# Side-chain replacements in a minibinder against a carboxypeptidase regulatory-like domain-containing protein

The target was a carboxypeptidase regulatory-like domain-containing protein from Nitrosomonadaceae.

Target sequence: MKIQSKISLIAITFTCIFSTLSFAEENPSLPPVQTQGQTQFISGGIGKDESEAILKARGSWSLMLELTQAADPRARYISDVQITIKDELNNTVLDTTVEGPYLLVKLPAGKYSLDATYNATTLHRKFNLQKGPSEKVTLVWPAAKKD

Starting binder sequence: MIEYALEIHEMPNDLPGAKKNETYYGLKLYKYEDGKLVKSKAIFFYIDKKLPEGKIFDLEEAKDFLKFLIKFFKEKTKNEEYIKEFEEALKDLN

Predicted complex (target, then binder):
């Protein structure tokens, strides 16, 4: 049961992934572009090749988030961060949980607010995106509590 | 029907304070319900040991890998945060 179910599920998943990658010969290491409403984004950055692909693509994207935490023995990348971005009219333009330490978002120039939640700790930022160059925002969560 | 998979990825070792004798890894744990991906989780850690990269599809092998990491960190560095994250991932596989 466990073995049979895992083998069946994993085999199906691999076949679909291979078939998709075979037909999409652009940059196989770049995660797919996703869309939420009018907002395009890329979430990922786990693995050297995927991280490099995102960093190379960043110049074509208005915003890059880099998600990190102070930690013992030293700073680390984090994932599974809940991201909410709102425009100046308080409309939600992106609401997603990231699949890696990097997020690329394509947004018009303007003012935005960001709420980013990791393990029940929310960081809040406001930023003003300019027409033209990509902006990188690095978020740093505090170290996890020991108690 | 609930099924899991575990992936082991080497990460760039480029954050401040990185040590050359350590390798940085990201684990991805996938959860499927009725053949659909419903959740993924990532765990990032430094270790002074080379780990195999790849995908673990067998549930018991994935559990054994997490148990190895838990034992390693309990014995070597006693990194409580890593141990906690690996133990939580192991519970998610049960």
């Amino acid at each position: 049961m466990k073995i049979q179910s895992k083998i069946s599920l994993i085999a199906i998943t691999f076949t679909c992934i291979f078939s998709t990658l075979s037909f999409a010969e652009e940059n196989p290491s770049l995660p797919p572009v996703q869309t939420q409403g009018q907002t395009q984004f890329i979430s990922g950055g786990i693995g050297k090749d995927e991280s490099e692909a995102i960093l190379k693509a960043r110049g074509s994207w208005s915003l890059m988030l880099e998600l990190t935490q102070a930690a013992d023995p030293r700073a680390r990348y984090i994932s599974d961060v809940q991201i909410t971005i709102k425009d100046e009219l308080n409309n939600t333009v992106l609401d997603t949980t990231v699949e890696g330490p990097y997020l690329l978002v394509k947004l018009p120039a303007g003012k935005y607010s960001l709420d980013a939640t990791y393990n029940a700790t929310t960081l809040h930022r406001k930023f003003n995106l300019q027409k033209g160059p990509s902006e990188k925002v690095t978020l740093v969560w505090p170290a996890a509590k020991k108690d | 029907m609930i099924e899991y998979a575990l992936e082991i990825h080497e990460m760039p070792n480029d954050l401040p304070g990185a040590k050359k004798n350590e390798t940085y890894y990201g684990l991805k744990l996938y959860k499927y319900e009725d053949g659909k991906l419903v959740k993924s989780k990532a765990i990032f850690f430094y270790i002074d040991k080379k780990l195999p990269e790849g995908k673990i599809f067998d549930l018991e092998e994935a559990k054994d890998f997490l148990k190895f990491l838990i034992k390693f960190f309990k014995e070597k560095t006693k990194n409580e945060e890593y141990i906690k994250e690996f133990e939580e991932a192991l519970k998610d596989l049960n």

All structures, and the effect of every replacement, were inferred from computational predictions rather than measured.

## E3Y and F44W

The binder received E3Y and F44W, and the predicted outcome was a large decline in binding. In the baseline, the best design so far, F44 on the third strand lay against target I46, Y77, I78, S79 and P101. Tryptophan kept these neighbours, reached target R76 and hydrogen-bonded to S79, but the binder shifted and its A42 lost a backbone hydrogen bond to target D80. The larger ring may have fitted poorly, although E3Y, outside the interface, could also have contributed.

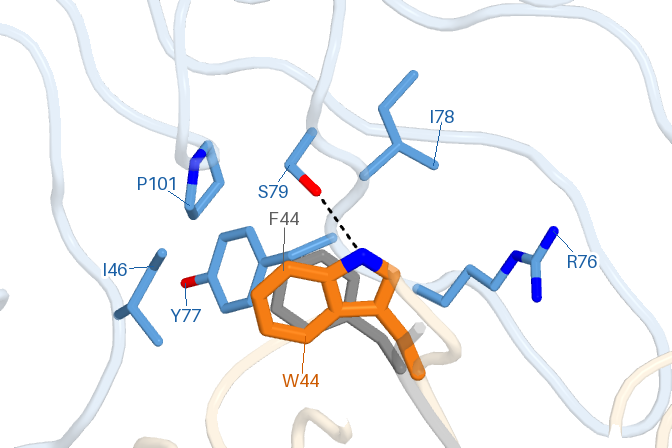
F44W, with the old side chain gray, the new one orange, and target I46, R76, Y77, I78, S79 and P101 blue. Throughout, dashed lines are the polar contacts of just the one model drawn; the text goes by what most predictions agree on, which may be fewer bonds.

## M11Y and A42H

In the M11Y/A42H mutant, predicted binding was far weaker than in the baseline. Binder loop residue M11 had rested on target I46 and Y77; tyrosine added P101 and a hydrogen bond to the G47 backbone. On the third strand, H42 bonded to target S79 instead of D80, and F44 lost contact with target I46. Added bulk at either position may have unseated this strand.

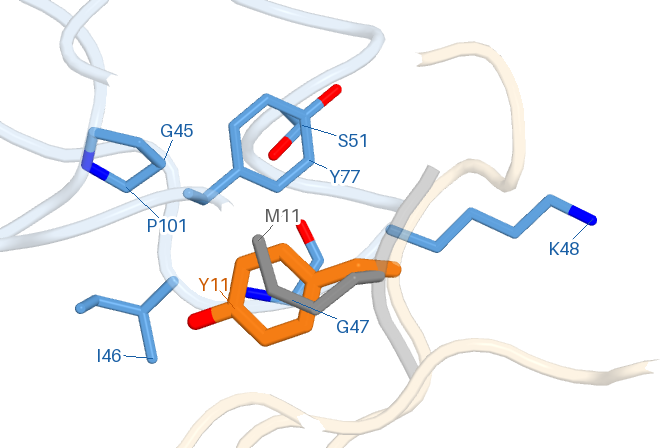
M11Y near target I46, G47, Y77 and P101, with the old binder superimposed on the new pose.

## G35Y and Y82A

Introducing G35Y and Y82A left predicted affinity essentially unchanged. The pose moved, but neither the loop position nor the second-helix position held a steady target contact before or after.

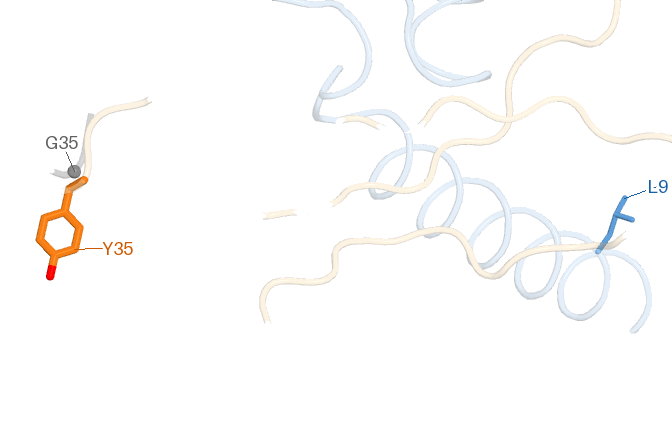
G35Y with target L9.

## E22R and F44L

The replacements E22R and F44L brought a decline in computed binding. Binder loop residue E22 had formed a salt bridge with target R74, whereas arginine put two positive charges together, a plausible penalty. Leucine lost target S79 and P101 but gained a backbone hydrogen bond to R76. This mutant could not separate the two effects.

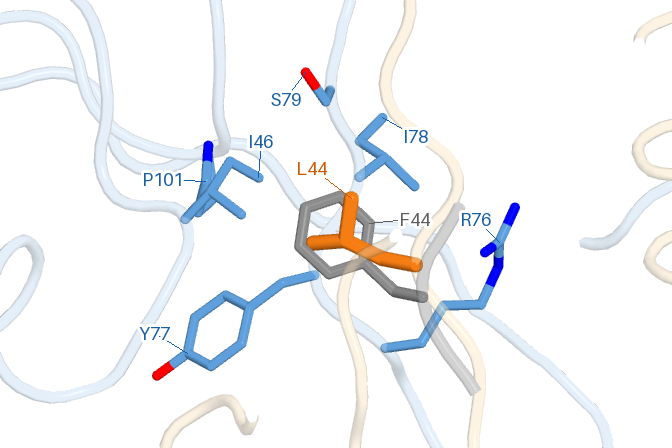
F44L among target I46, R76, Y77, I78, S79 and P101.

## A18E and Y46D

With A18E and Y46D, the modelled association was weaker than in the baseline. Y46, on the binder's third strand, had lain against target R74 and hydrogen-bonded to the A75 backbone. Aspartate only grazed R74, as did binder loop position 18 in either form, and binder G17 lost its backbone bond to that arginine. Complementary charge apparently could not substitute for the reach and surface of tyrosine.

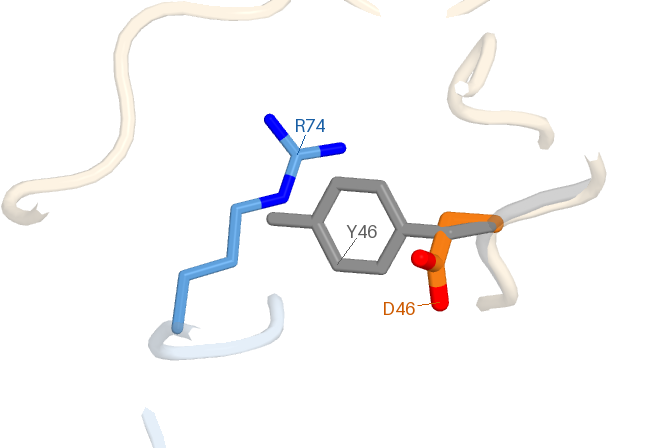
Y46D beside target R74, with the old binder overlaid on the new pose.

## E60Q

Introducing E60Q had no appreciable effect on expected affinity. Neither side chain at this first-helix position engaged the target, so the charge probably mattered little.

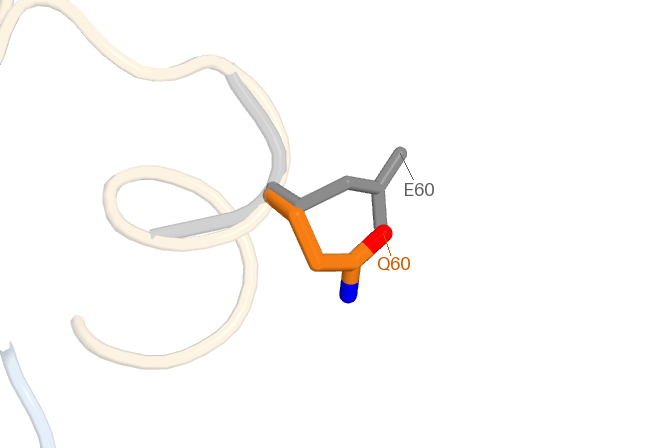
E60Q, with the old binder overlaid on the new pose and no target residue near enough to draw.

## S40N and Y46R

The binder was given S40N and Y46R, with essentially no change in predicted binding. Arginine preserved the contact with target R74 and the bond to the A75 backbone despite the like charge, suggesting that reach mattered more than charge here. N40, on the same strand, only brushed target D80 and E99. Binder L15 gained target T68, while binder G17 and A42 lost their backbone bonds.

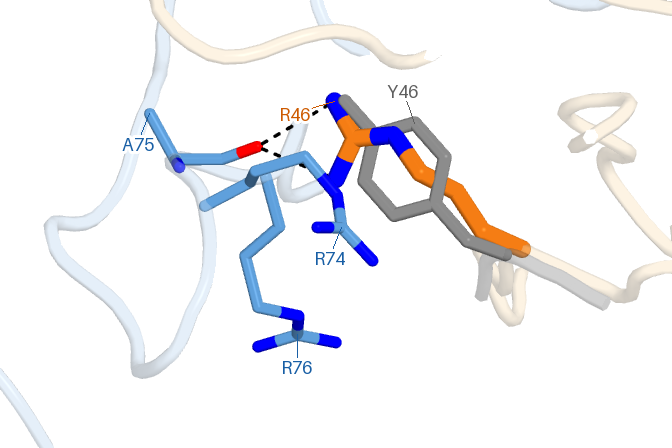
Y46R with target R74, A75 and R76.

## F44H

In the F44H mutant, computed binding was weaker than in the baseline. Histidine retained target I46, Y77 and I78 and added hydrogen bonds to R76 and S79, but no longer packed against S79 or P101. This isolated replacement suggested that hydrogen bonds did not compensate for a smaller, more polar ring on a largely nonpolar patch.

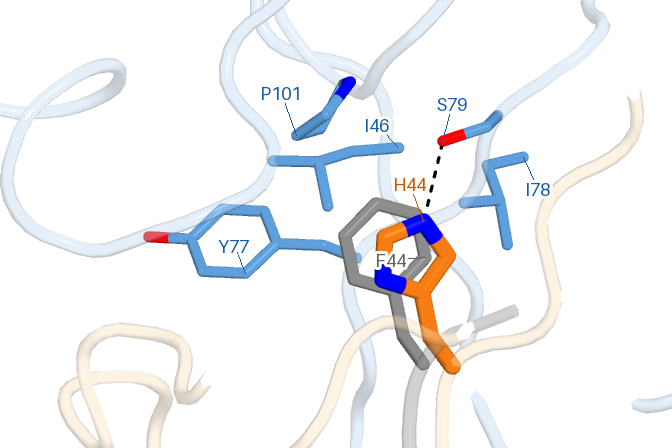
F44H among target I46, Y77, I78, S79 and P101.

## E3S and F44L

Introducing E3S and F44L increased predicted affinity, and this mutant became the baseline. Leucine gave up target I46 and P101, kept Y77, I78 and S79, and made a backbone hydrogen bond to R76. Binder D14 also settled against target Y77. First-strand position 3 still made no steady contact, so any contribution from serine was unexplained. Leucine was evidently acceptable, which pointed to E22R as the likelier cause of the earlier decline.

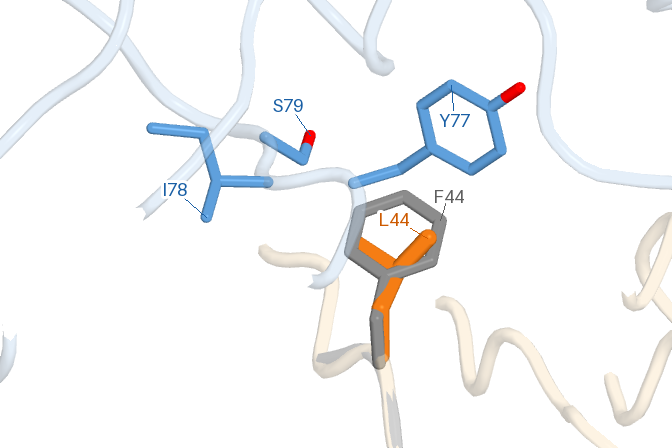
F44L against target Y77, I78 and S79, with the old binder superimposed on the new pose.

## M11A and F68L

The replacements M11A and F68L produced a large decline in predicted binding. The binder could not be placed reliably, leaving the new contacts unknown. Alanine may have been too short to cover target I46 as methionine had. F68 had no steady target contact, but replacing it could have disturbed packing around the binder's first helix.

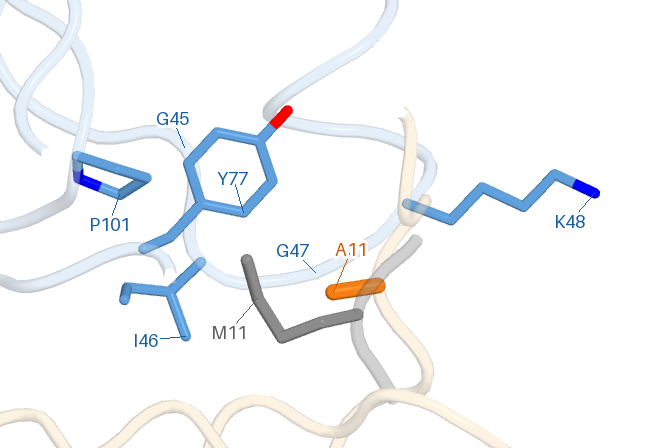
M11A with target G45, I46, G47, K48, Y77 and P101.

## D64E

In the D64E mutant, modelled binding was about as strong as in the baseline. The replacement lengthened an acidic side chain on the first helix, and neither form made a lasting target contact.

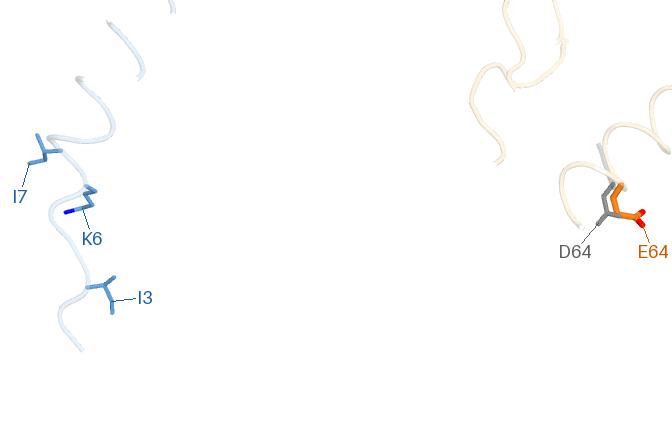
D64E with target I3, K6 and I7.

## A18F and K71Y

Introducing A18F and K71Y decreased expected affinity. Phenylalanine, like alanine, only skimmed target R74, and first-helix position 71 stayed out of the interface. The pose shifted and binder L15 lost target A75, but the contacts otherwise offered little explanation.

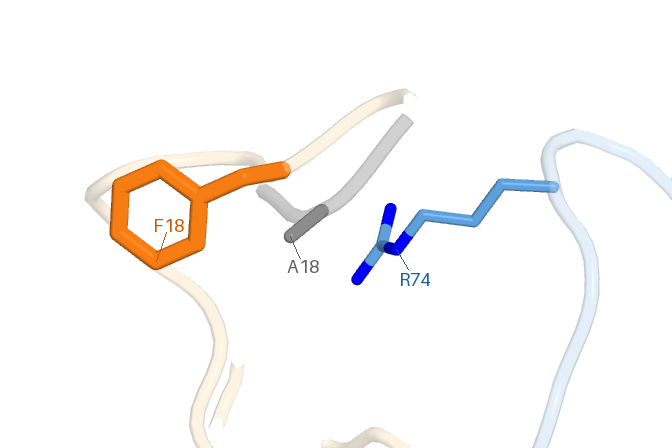
A18F beside target R74.

## S40K

The single replacement S40K gave an improvement in predicted binding and was carried forward. Serine had scarcely reached target D80, whereas the longer, positive lysine lay against target E99 and formed a salt bridge with it. Binder M11 also gained target P101. These gains apparently outweighed the losses, which included the salt bridge from binder E85 to target R76.

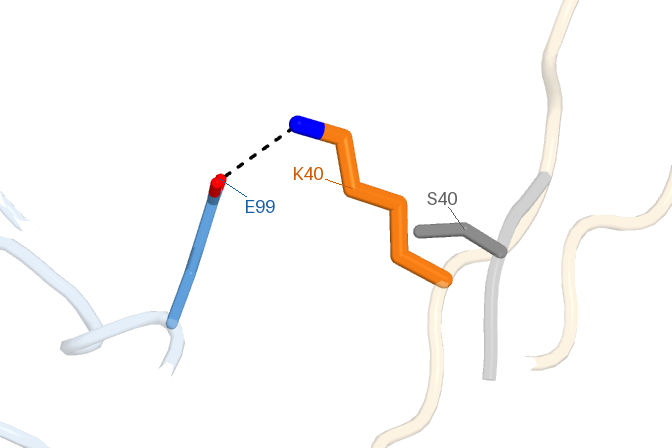
S40K and target E99, with the old binder overlaid on the new pose.

## E10K and L44F

In the E10K/L44F mutant, the computed association was far weaker than in the baseline. E10, on the binder's first strand, had met target K48 through packing, a salt bridge and a hydrogen bond between backbones. Lysine kept only the hydrogen bond. Phenylalanine regained target S79 but lacked leucine's backbone bond to R76. Charge reversal seemed the likelier cause, though it was not tested alone.

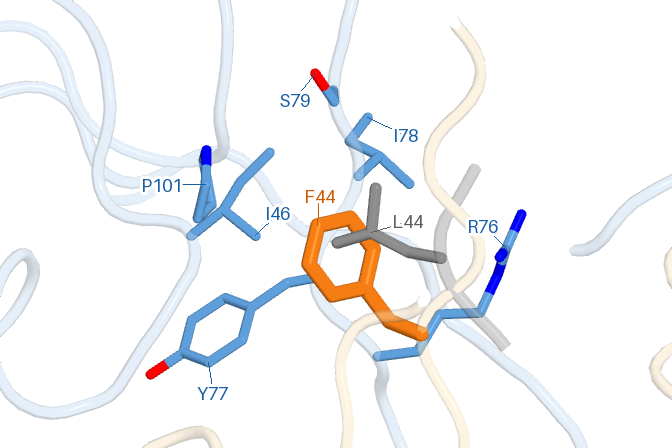
L44F among target I46, R76, Y77, I78, S79 and P101.

## Y24Q and L44F

Introducing Y24Q and L44F increased predicted affinity, and both entered the baseline. On the second strand, glutamine preserved tyrosine's contacts with target R76 and Y77, including the hydrogen bond to the Y77 backbone. This time phenylalanine gained target S79 while keeping the backbone bond to R76. Binder M11 regained target Y77 as binder D14 lost it. A slimmer residue at 24 may have let the ring settle better, but neither replacement could be credited alone.

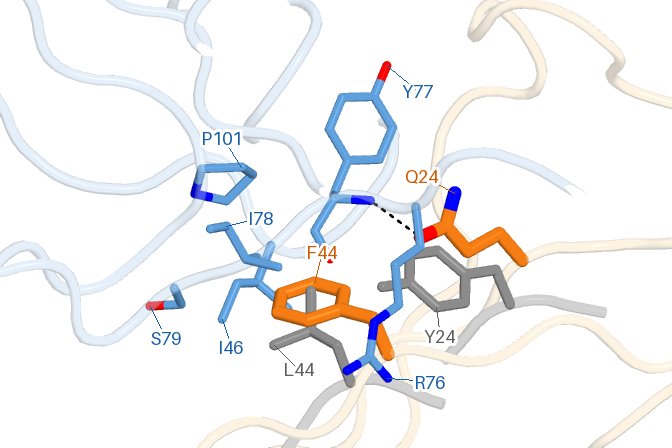
L44F and Y24Q with target I46, R76, Y77, I78, S79 and P101.

## P12H and A18V

The binder received two loop replacements, P12H and A18V, and predicted binding stayed about the same, so neither was kept. Proline had touched target K48 and S51; histidine kept K48, exchanged S51 for E52 and L55, and made a backbone bond to Y77. Valine hardly reached target R74. Binder N13 gained packing against target Y77 while binder Q24 lost it, so gains and losses may have cancelled.

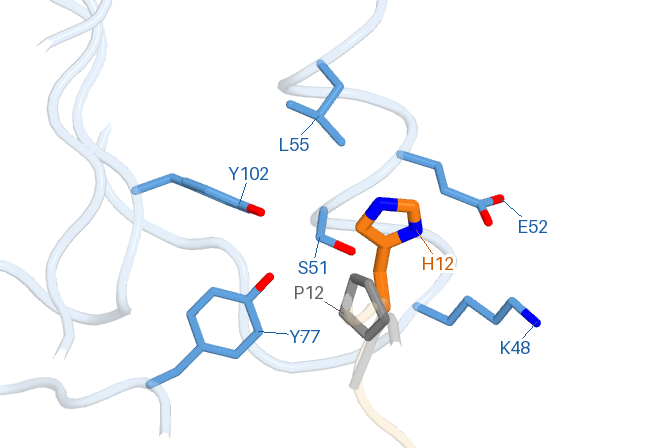
P12H with target K48, S51, E52, L55 and Y77, the old binder superimposed on the new pose.

## The design carrying E3S, Y24Q and S40K

The best design overall carried E3S, Y24Q and S40K, with phenylalanine restored at 44. It was predicted to bind far better than the starting binder, through a confidently modelled interface.

Final binder sequence: MISYALEIHEMPNDLPGAKKNETQYGLKLYKYEDGKLVKKKAIFFYIDKKLPEGKIFDLEEAKDFLKFLIKFFKEKTKNEEYIKEFEEALKDLN

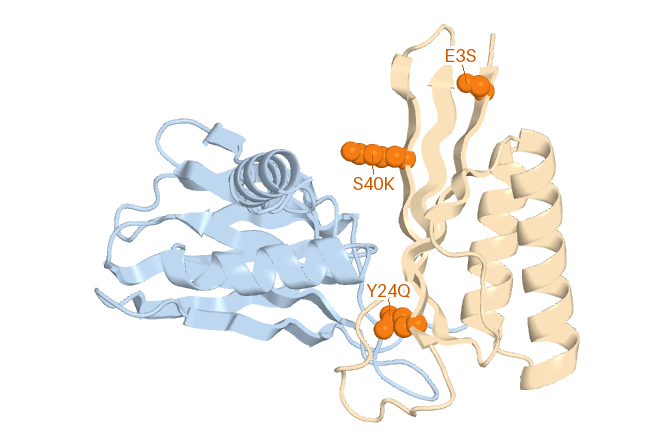
The whole final complex, with the target pale blue, the binder pale orange and side chains that differ from the start as orange spheres.

The predictions favoured nonpolar cover for target I46, Y77 and I78, supplied by methionine at binder position 11 and phenylalanine or leucine at 44, depending on the accompanying replacements. They also favoured side chains long enough to hydrogen-bond to the target's loop backbone: glutamine or tyrosine at 24, and tyrosine or arginine at 46. Around this centre they preferred complementary charges, pairing binder E10, E22 and K40 with target K48, R74 and E99, respectively. Of these, only K40 was tested alone.

Histidine at 44 was disfavoured. On the less direct evidence of paired replacements, so were positive charge at 10 or 22, alanine or tyrosine at 11, histidine at 42, tryptophan at 44 and aspartate at 46. Extra contacts did not reliably improve predicted binding when they displaced existing ones.